Researcher: The target is a bacterial DUF4258 domain-containing protein, possibly a single domain of it: MNFRISQHALDEIQRRAIPFNLLKSVLEKPQQIIPEKNGRHAYQSQVDFGSGKFFLLRAIVADDNDPAVVVTVYRTRKIKKYWKTL

The starting binder is a nanobody: EVQLVESGGGLVQAGGSLRLSCAASGFTFKYTYDGWYRQAPGKQRVVVASIWVNGYTFYANSVKGRFTISRDNAKNTVYLQMNSLKPEDTAVYYCARHTLTGSGFTESWGQGTQVTVSS

Predicted complex (target, then binder):
Amino acid sequence: MNFRISQHALDEIQRRAIPFNLLKSVLEKPQQIIPEKNGRHAYQSQVDFGSGKFFLLRAIVADDNDPAVVVTVYRTRKIKKYWKTL
Amino acid sequence: EVQLVESGGGLVQAGGSLRLSCAASGFTFKYTYDGWYRQAPGKQRVVVASIWVNGYTFYANSVKGRFTISRDNAKNTVYLQMNSLKPEDTAVYYCARHTLTGSGFTESWGQGTQVTVSS
Repeated sequence: MNFRISQHALDEIQRRAIPFNLLKSVLEKPQQIIPEKNGRHAYQSQVDFGSGKFFLLRAIVADDNDPAVVVTVYRTRKIKKYWKTL
Repeated sequence: EVQLVESGGGLVQAGGSLRLSCAASGFTFKYTYDGWYRQAPGKQRVVVASIWVNGYTFYANSVKGRFTISRDNAKNTVYLQMNSLKPEDTAVYYCARHTLTGSGFTESWGQGTQVTVSS
């Protein structure tokens, strides 16, 4: 894979029960990449976690490294807050 | 490096039950994610159910309430209990293991086991 995964991100992925196929999808084919603090980017996609409702899956990536580092991963219902409509 | 061997498939009448087993070789690491996937003829392989080593599970909507994924860490084995089977559950069922580390992940697949549900 093209990403390294921080220890914090490993813990959060498991603790938040993020299905691997969704994690792989957001890292490899993000629907949007949004600038974040400290030179990081949010790789994000609207995904169905199996309930029929869509959430925003966000992976915060330090991609000024080679390989890029996944810093943390989480989901949120606050799509309007983070989703860029342009 | 991880070997996965599925078993428990077969022919069953609608309404029946089967239990699939996926025996894994080697160590089970902390950030391990095991899943059952299925592929019907002419269709894409899709996730059915999955389980983190810490017990958190996921189910596809089409199988919720009918299928149960579980793991036996002492036997390094993952199970899929399939109840109230329907003809549309007919597919080749694969188990897969993903192990996440600081350097990325590894992915291993089993050979598949056929499940056929007759009407």

How does it sit?

Modeller: Every structure and effect here is computed by prediction, not measured. Numbering runs sequentially along each chain.

In the binder's CDR1 loop, Tyr31 lies against the target helix spanning Gln7 to Arg15, while Tyr33 meets target Pro19 and Phe20. From CDR2, Trp52, Asn54 and Tyr56 gather around that helix's end, and Phe58 reaches target Phe49 and Gly50. CDR3 surrounds target Phe20 with His98, Leu100 and Phe105, and its Glu107 forms a salt bridge with target Lys24.

Researcher: What does lysine in place of Tyr31 do in CDR1?

Modeller: It is predicted to be strongly deleterious. The tyrosine hydrogen-bonds to target Gln7 and Asp11 and rests against Leu10, Asp11 and Gln14. The variant has no reliable placement, perhaps because a flexible, charged chain cannot replace that ring.

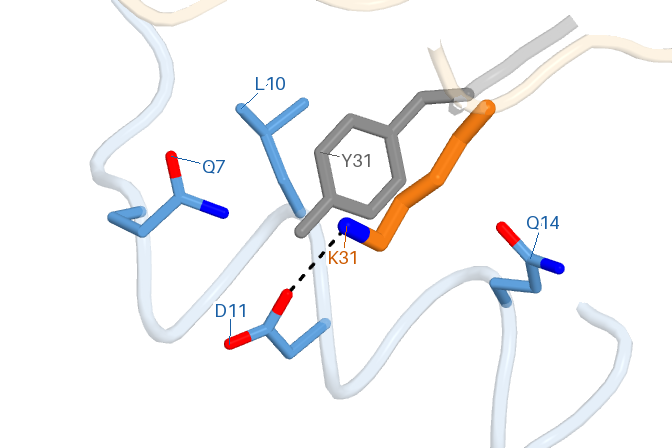
Lysine (orange) in place of binder Tyr31 (gray), with target Gln7, Leu10, Asp11 and Gln14 (blue). Throughout, dashed lines are the polar contacts of just the one model drawn; the text goes by what most predictions agree on, which may be fewer bonds.

Researcher: And phenylalanine in place of Tyr33, in the same loop?

Modeller: That underperforms in silico. Tyr33 contacts target Pro19 and Phe20 and hydrogen-bonds to the Phe20 backbone. Phenylalanine lacks only the hydroxyl, so that bond probably matters, though the variant's pose is uncertain.

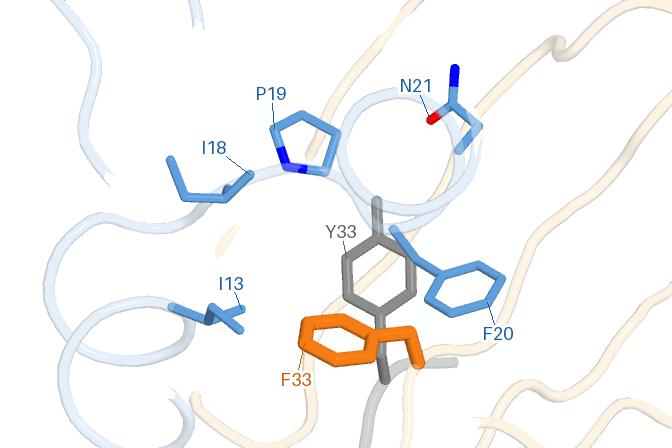
Phenylalanine in place of binder Tyr33, with target Pro19, Phe20 and Asn21.

Researcher: How about aspartate in place of Asn54, in CDR2?

Modeller: The variant underperforms badly in silico. Asn54 touches target Gln14 and hydrogen-bonds to it. No dependable pose emerges with aspartate, which is similar in size, so the added charge or lost hydrogen-bond donor may be responsible.

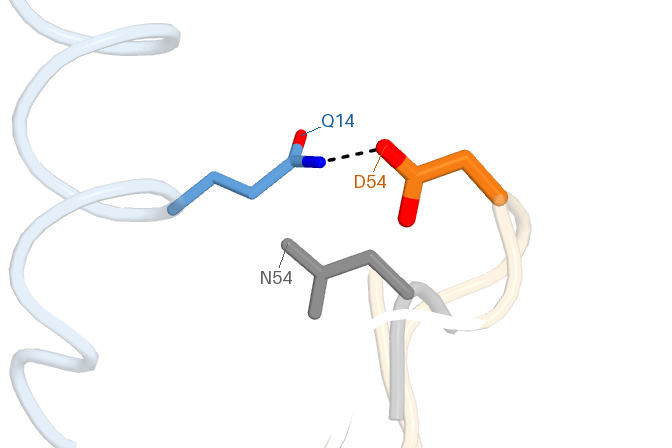
Aspartate in place of binder Asn54, with target Gln14.

Researcher: Next door, glutamine in place of Val53?

Modeller: This change is predicted to be deleterious. Both side chains only graze target Gln14, so the contacts do not explain the loss.

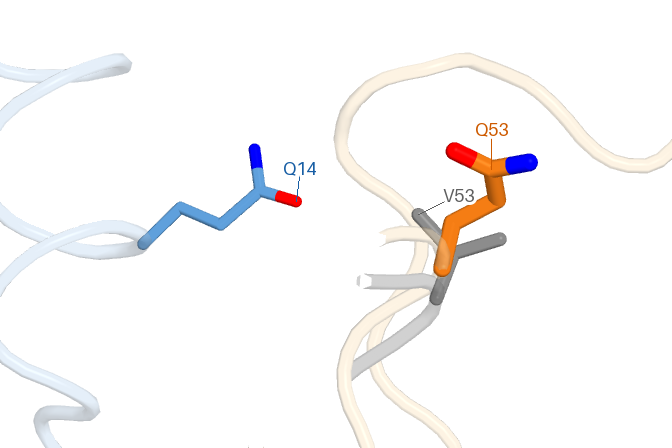
Glutamine in place of binder Val53, with target Gln14.

Researcher: Back in CDR1, what about threonine in place of Tyr31?

Modeller: In silico, it underperforms by a wide margin. The pose becomes uncertain. Threonine keeps a hydroxyl but is probably too short to reach target Gln7 and Asp11 as tyrosine does.

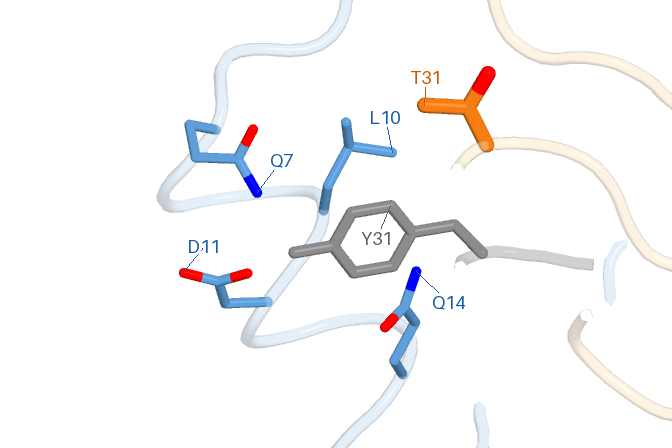
Threonine in place of binder Tyr31, with target Gln7, Leu10, Asp11 and Gln14.

Researcher: And histidine in place of Tyr31?

Modeller: The predicted effect is strongly deleterious, and the binder cannot be placed with confidence. An aromatic ring alone seems insufficient against this helix, as histidine's is smaller and positions its polar atoms differently.

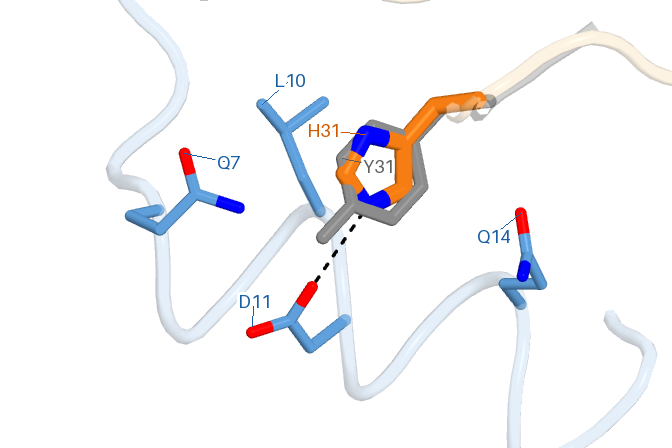
Histidine in place of binder Tyr31, with target Gln7, Leu10, Asp11 and Gln14.

Researcher: What of aspartate in place of Tyr31?

Modeller: It greatly underperforms in silico, with no trustworthy pose. Repulsion from target Asp11 could contribute, but positive and uncharged replacements also fare poorly, so losing the tyrosine is the simpler explanation.

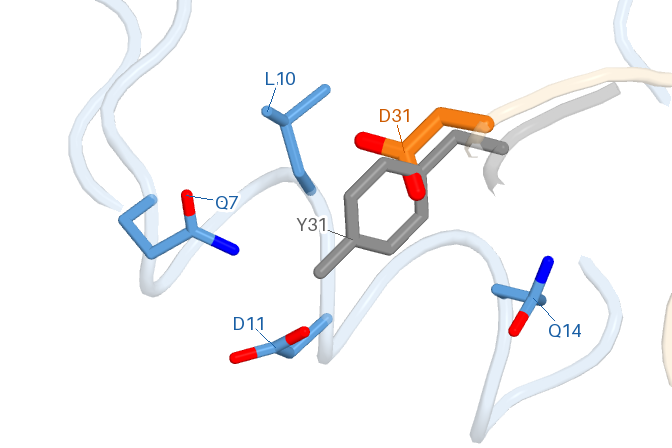
Aspartate in place of binder Tyr31, overlaid on the earlier pose, with target Gln7, Leu10, Asp11 and Gln14.

Researcher: In CDR3, how does valine in place of Thr101 fare?

Modeller: It is predicted to be deleterious. Threonine brushes target Ile5 and Leu10, whereas valine keeps no consistent contact. Binder Asn54 also loses its hydrogen bond to target Gln14, suggesting a small shift in seating.

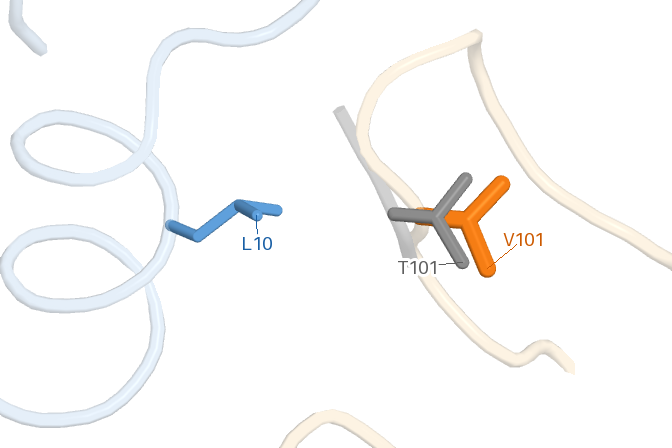
Valine in place of binder Thr101, with target Leu10.

Researcher: And aspartate in place of its neighbour Leu100?

Modeller: That variant underperforms severely in silico. Leucine sits in a hydrophobic patch formed by target Leu10, Ile13, Phe20 and Leu23. Burying a carboxylate there would likely be costly, and the variant finds no convincing pose.

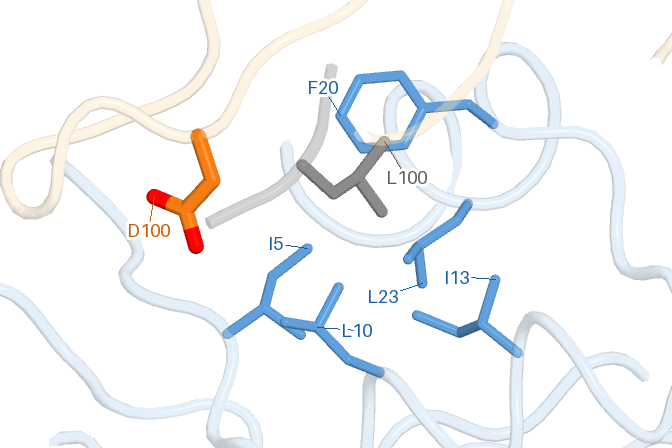
Aspartate in place of binder Leu100, with target Ile5, Leu10, Ile13, Phe20 and Leu23.

Researcher: What about arginine in place of His98, also in CDR3?

Modeller: The change is predicted to be deleterious. Arginine lies against target Phe20 as histidine does, but binder Trp52 loses contact with target Ala17. The longer, charged chain may disturb the fit. The starting design remains the incumbent, the best so far.

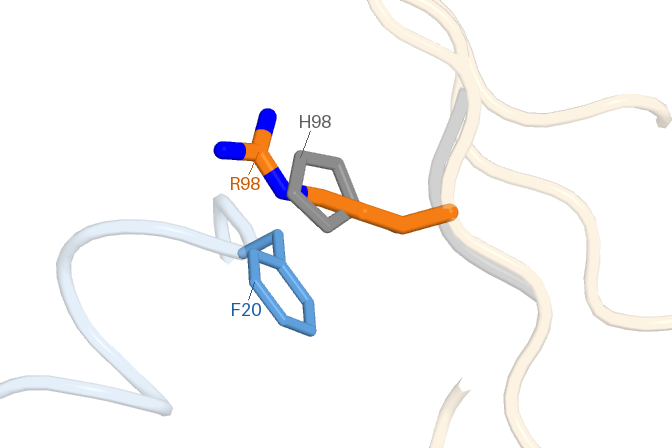
Arginine in place of binder His98, with target Phe20.

Researcher: Further along that loop, glutamine in place of Gly102?

Modeller: It outperforms the incumbent in silico and is carried forward. The backbone-to-backbone hydrogen bond with target Ile5 persists, while the new side chain rests against target Gln7 and hydrogen-bonds to it. Binder Leu100 also gains contact with target Ile5. Glutamine seems to add an anchor without sacrificing the backbone pairing.

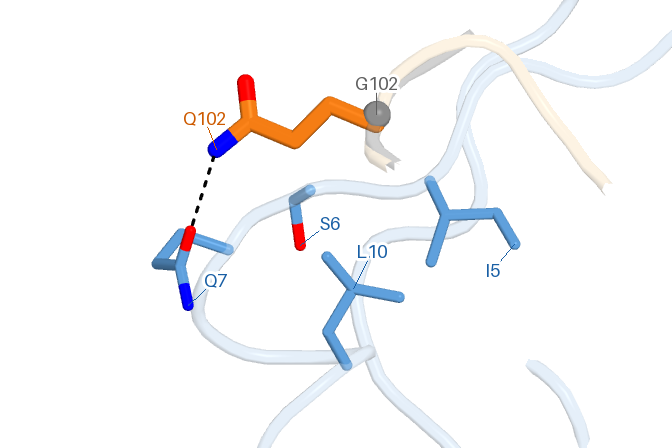
Glutamine in place of binder Gly102, with target Ile5, Ser6, Gln7 and Leu10.

Researcher: On that new incumbent, what does proline in place of Tyr33 do?

Modeller: It is predicted to be highly deleterious, leaving the pose unresolved. Proline removes both the aromatic ring and the hydroxyl that engage target Pro19 and Phe20, and it may also distort the binder's backbone.

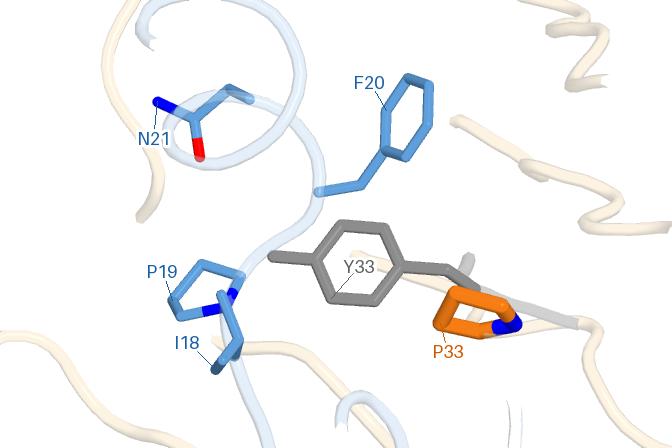
Proline in place of binder Tyr33, with target Ile18, Pro19, Phe20 and Asn21.

Researcher: And serine in place of the binder's Tyr31?

Modeller: Serine underperforms heavily in silico, and its placement is unreliable. As with threonine, a hydroxyl on a short side chain appears unable to reproduce tyrosine's hydrogen bonds and coverage of the target helix.

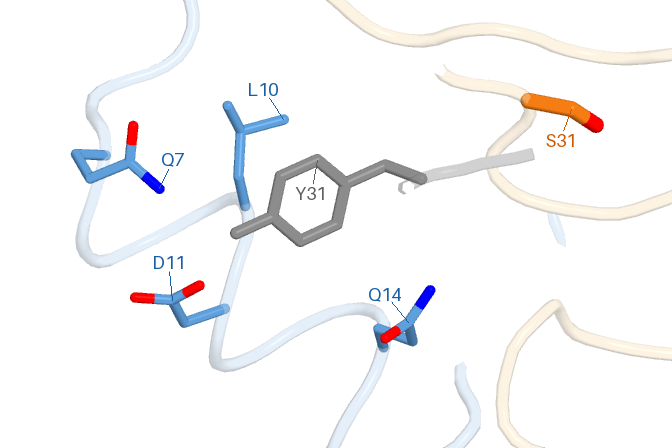
Serine in place of binder Tyr31, overlaid on the earlier pose, with target Gln7, Leu10, Asp11 and Gln14.

Researcher: In CDR2, what about tyrosine in place of Trp52?

Modeller: A strongly deleterious effect is predicted. Tryptophan contacts target Ile13 and Gln14 and hydrogen-bonds to the Ile18 backbone. Tyrosine keeps these, adding contact with target Ala17 and Phe20 and a bond to the Ile13 backbone. However, binder Lys30, Lys64 and Gln102 lose their hydrogen bonds to target Gln14, Gly50 and Gln7, respectively. Accommodating the smaller ring may pull the wider interface out of alignment.

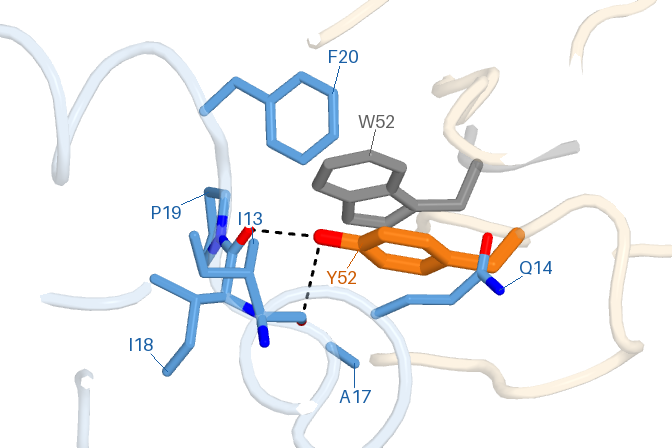
Tyrosine in place of binder Trp52, with target Ile13, Gln14, Ala17, Ile18 and Phe20.

Researcher: How does tyrosine in place of His98 do in CDR3?

Modeller: It far outperforms the incumbent in silico and replaces it. Histidine contacts target Phe20, while tyrosine also reaches Lys24. Elsewhere, binder Tyr33 gains a hydrogen bond to target Asn21, and binder Trp52 meets target Phe20. A broad, uncharged ring plausibly suits the phenyl group and lysine's hydrocarbon stem better than histidine or arginine does.

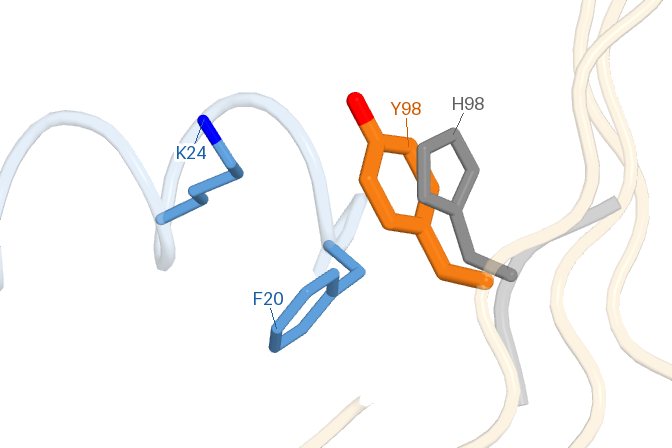
Tyrosine in place of binder His98, with target Phe20 and Lys24.

Researcher: And tryptophan in place of Phe105, in the same loop?

Modeller: This is predicted to be beneficial, and it joins Tyr98 and Gln102 in the incumbent. Tryptophan retains the contacts with target Phe20 and Lys24 and extends to Phe3 and Leu27, probably covering more hydrophobic surface. The binder's framework Tyr37 now touches target Asn21, and its Glu107 regains the salt bridge to target Lys24 seen at the start.

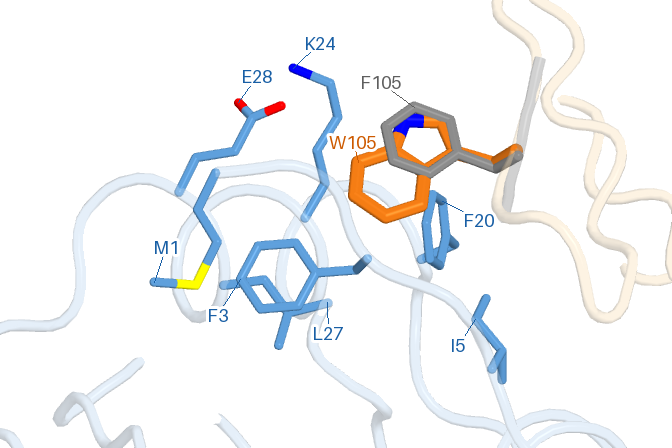
Tryptophan in place of binder Phe105, with target Phe3, Phe20, Lys24 and Leu27.

Researcher: What happens with asparagine in place of Phe58, in CDR2?

Modeller: The change is predicted to be neutral and is not kept. Phenylalanine lies against target Pro19, Phe49 and Gly50, whereas asparagine merely skims Pro19. Those ring contacts apparently contribute little in this design.

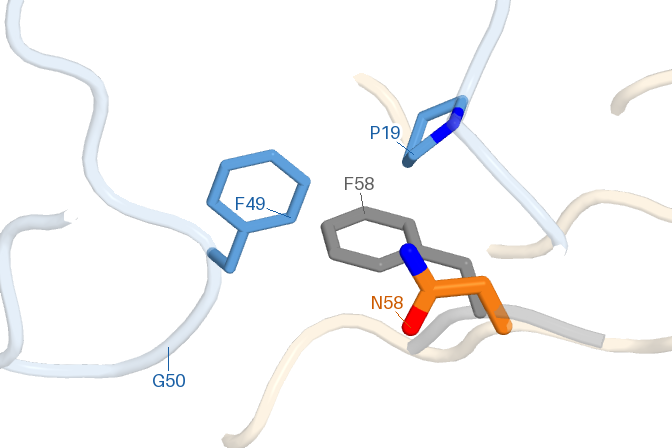
Asparagine in place of binder Phe58, with target Pro19, Phe49 and Gly50.

Researcher: And threonine in place of the binder's Val53?

Modeller: In silico it is neutral, so valine stays. Threonine turns a glancing contact with target Gln14 into a hydrogen bond, and binder Tyr31 gains packing against target Asp11. The new bond may only repay the cost of removing water from the polar groups.

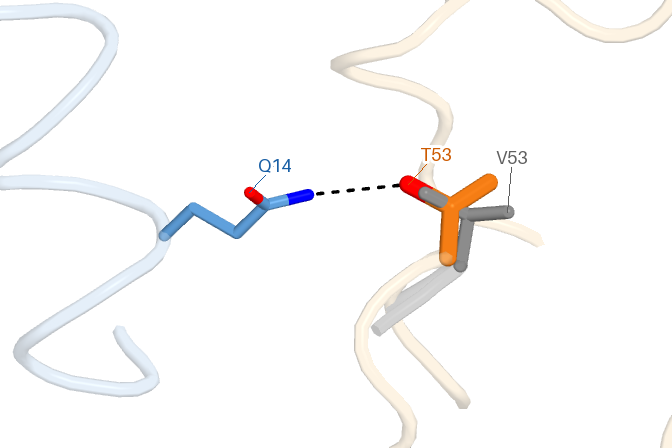
Threonine in place of binder Val53, with target Gln14.

Researcher: In CDR3, what about glutamate in place of Ser103?

Modeller: Its predicted effect is neutral, and the incumbent stands. Serine hardly reaches target Phe3 and Arg4. Glutamate forms a salt bridge with that arginine, and binder Lys64 settles against target Gly50. Competition from water may leave the charge pair little net value.

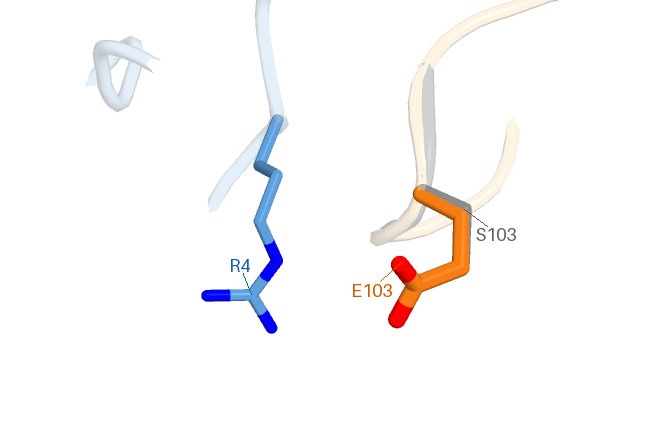
Glutamate in place of binder Ser103, with target Arg4.

Researcher: Which design is best overall?

Modeller: The one with tyrosine in place of His98, glutamine in place of Gly102 and tryptophan in place of Phe105. It far outperforms the start in silico, and its interface is confidently predicted.

Its sequence is: EVQLVESGGGLVQAGGSLRLSCAASGFTFKYTYDGWYRQAPGKQRVVVASIWVNGYTFYANSVKGRFTISRDNAKNTVYLQMNSLKPEDTAVYYCARYTLTQSGWTESWGQGTQVTVSS

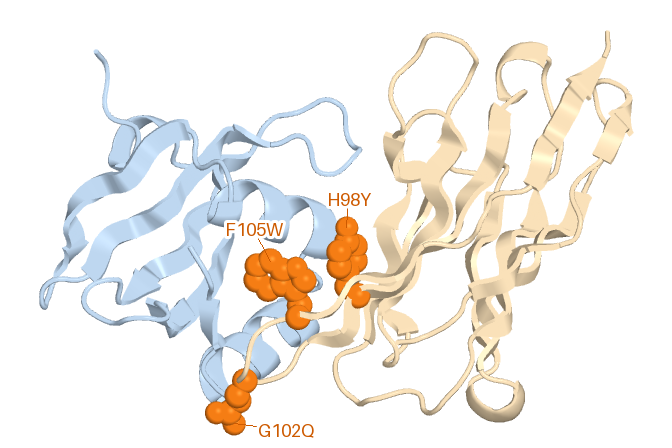
The final complex, with the target pale blue, the binder pale orange and its changed side chains as orange spheres.

Researcher: So what does this target want from a binder?

Modeller: The predictions favor aromatic and hydrophobic side chains around target Phe20. On the binder, that means tyrosine at 98, leucine at 100 and tryptophan at 105, the last reaching toward target Phe3 and Leu27. They also favor glutamine at 102, which pairs its backbone with target Ile5 and its side chain with target Gln7.

In the other loops, they favor keeping Tyr31 for its ring and its hydrogen bonds to target Gln7 and Asp11, Tyr33 with its hydroxyl beside target Phe20 and Asn21, Trp52 against target Ile13, and Asn54 beside target Gln14. Binder positions 58 and 103 look more forgiving, though each rests on a single variant.

The predictions disfavor smaller or charged residues at binder position 31, phenylalanine or proline at 33, tyrosine at 52, and aspartate at 54 or 100, along with glutamine at 53, arginine at 98 and valine at 101. An extra hydrogen bond or salt bridge does not ensure a predicted gain. The favored changes extend the packing of CDR3 while preserving the anchors elsewhere.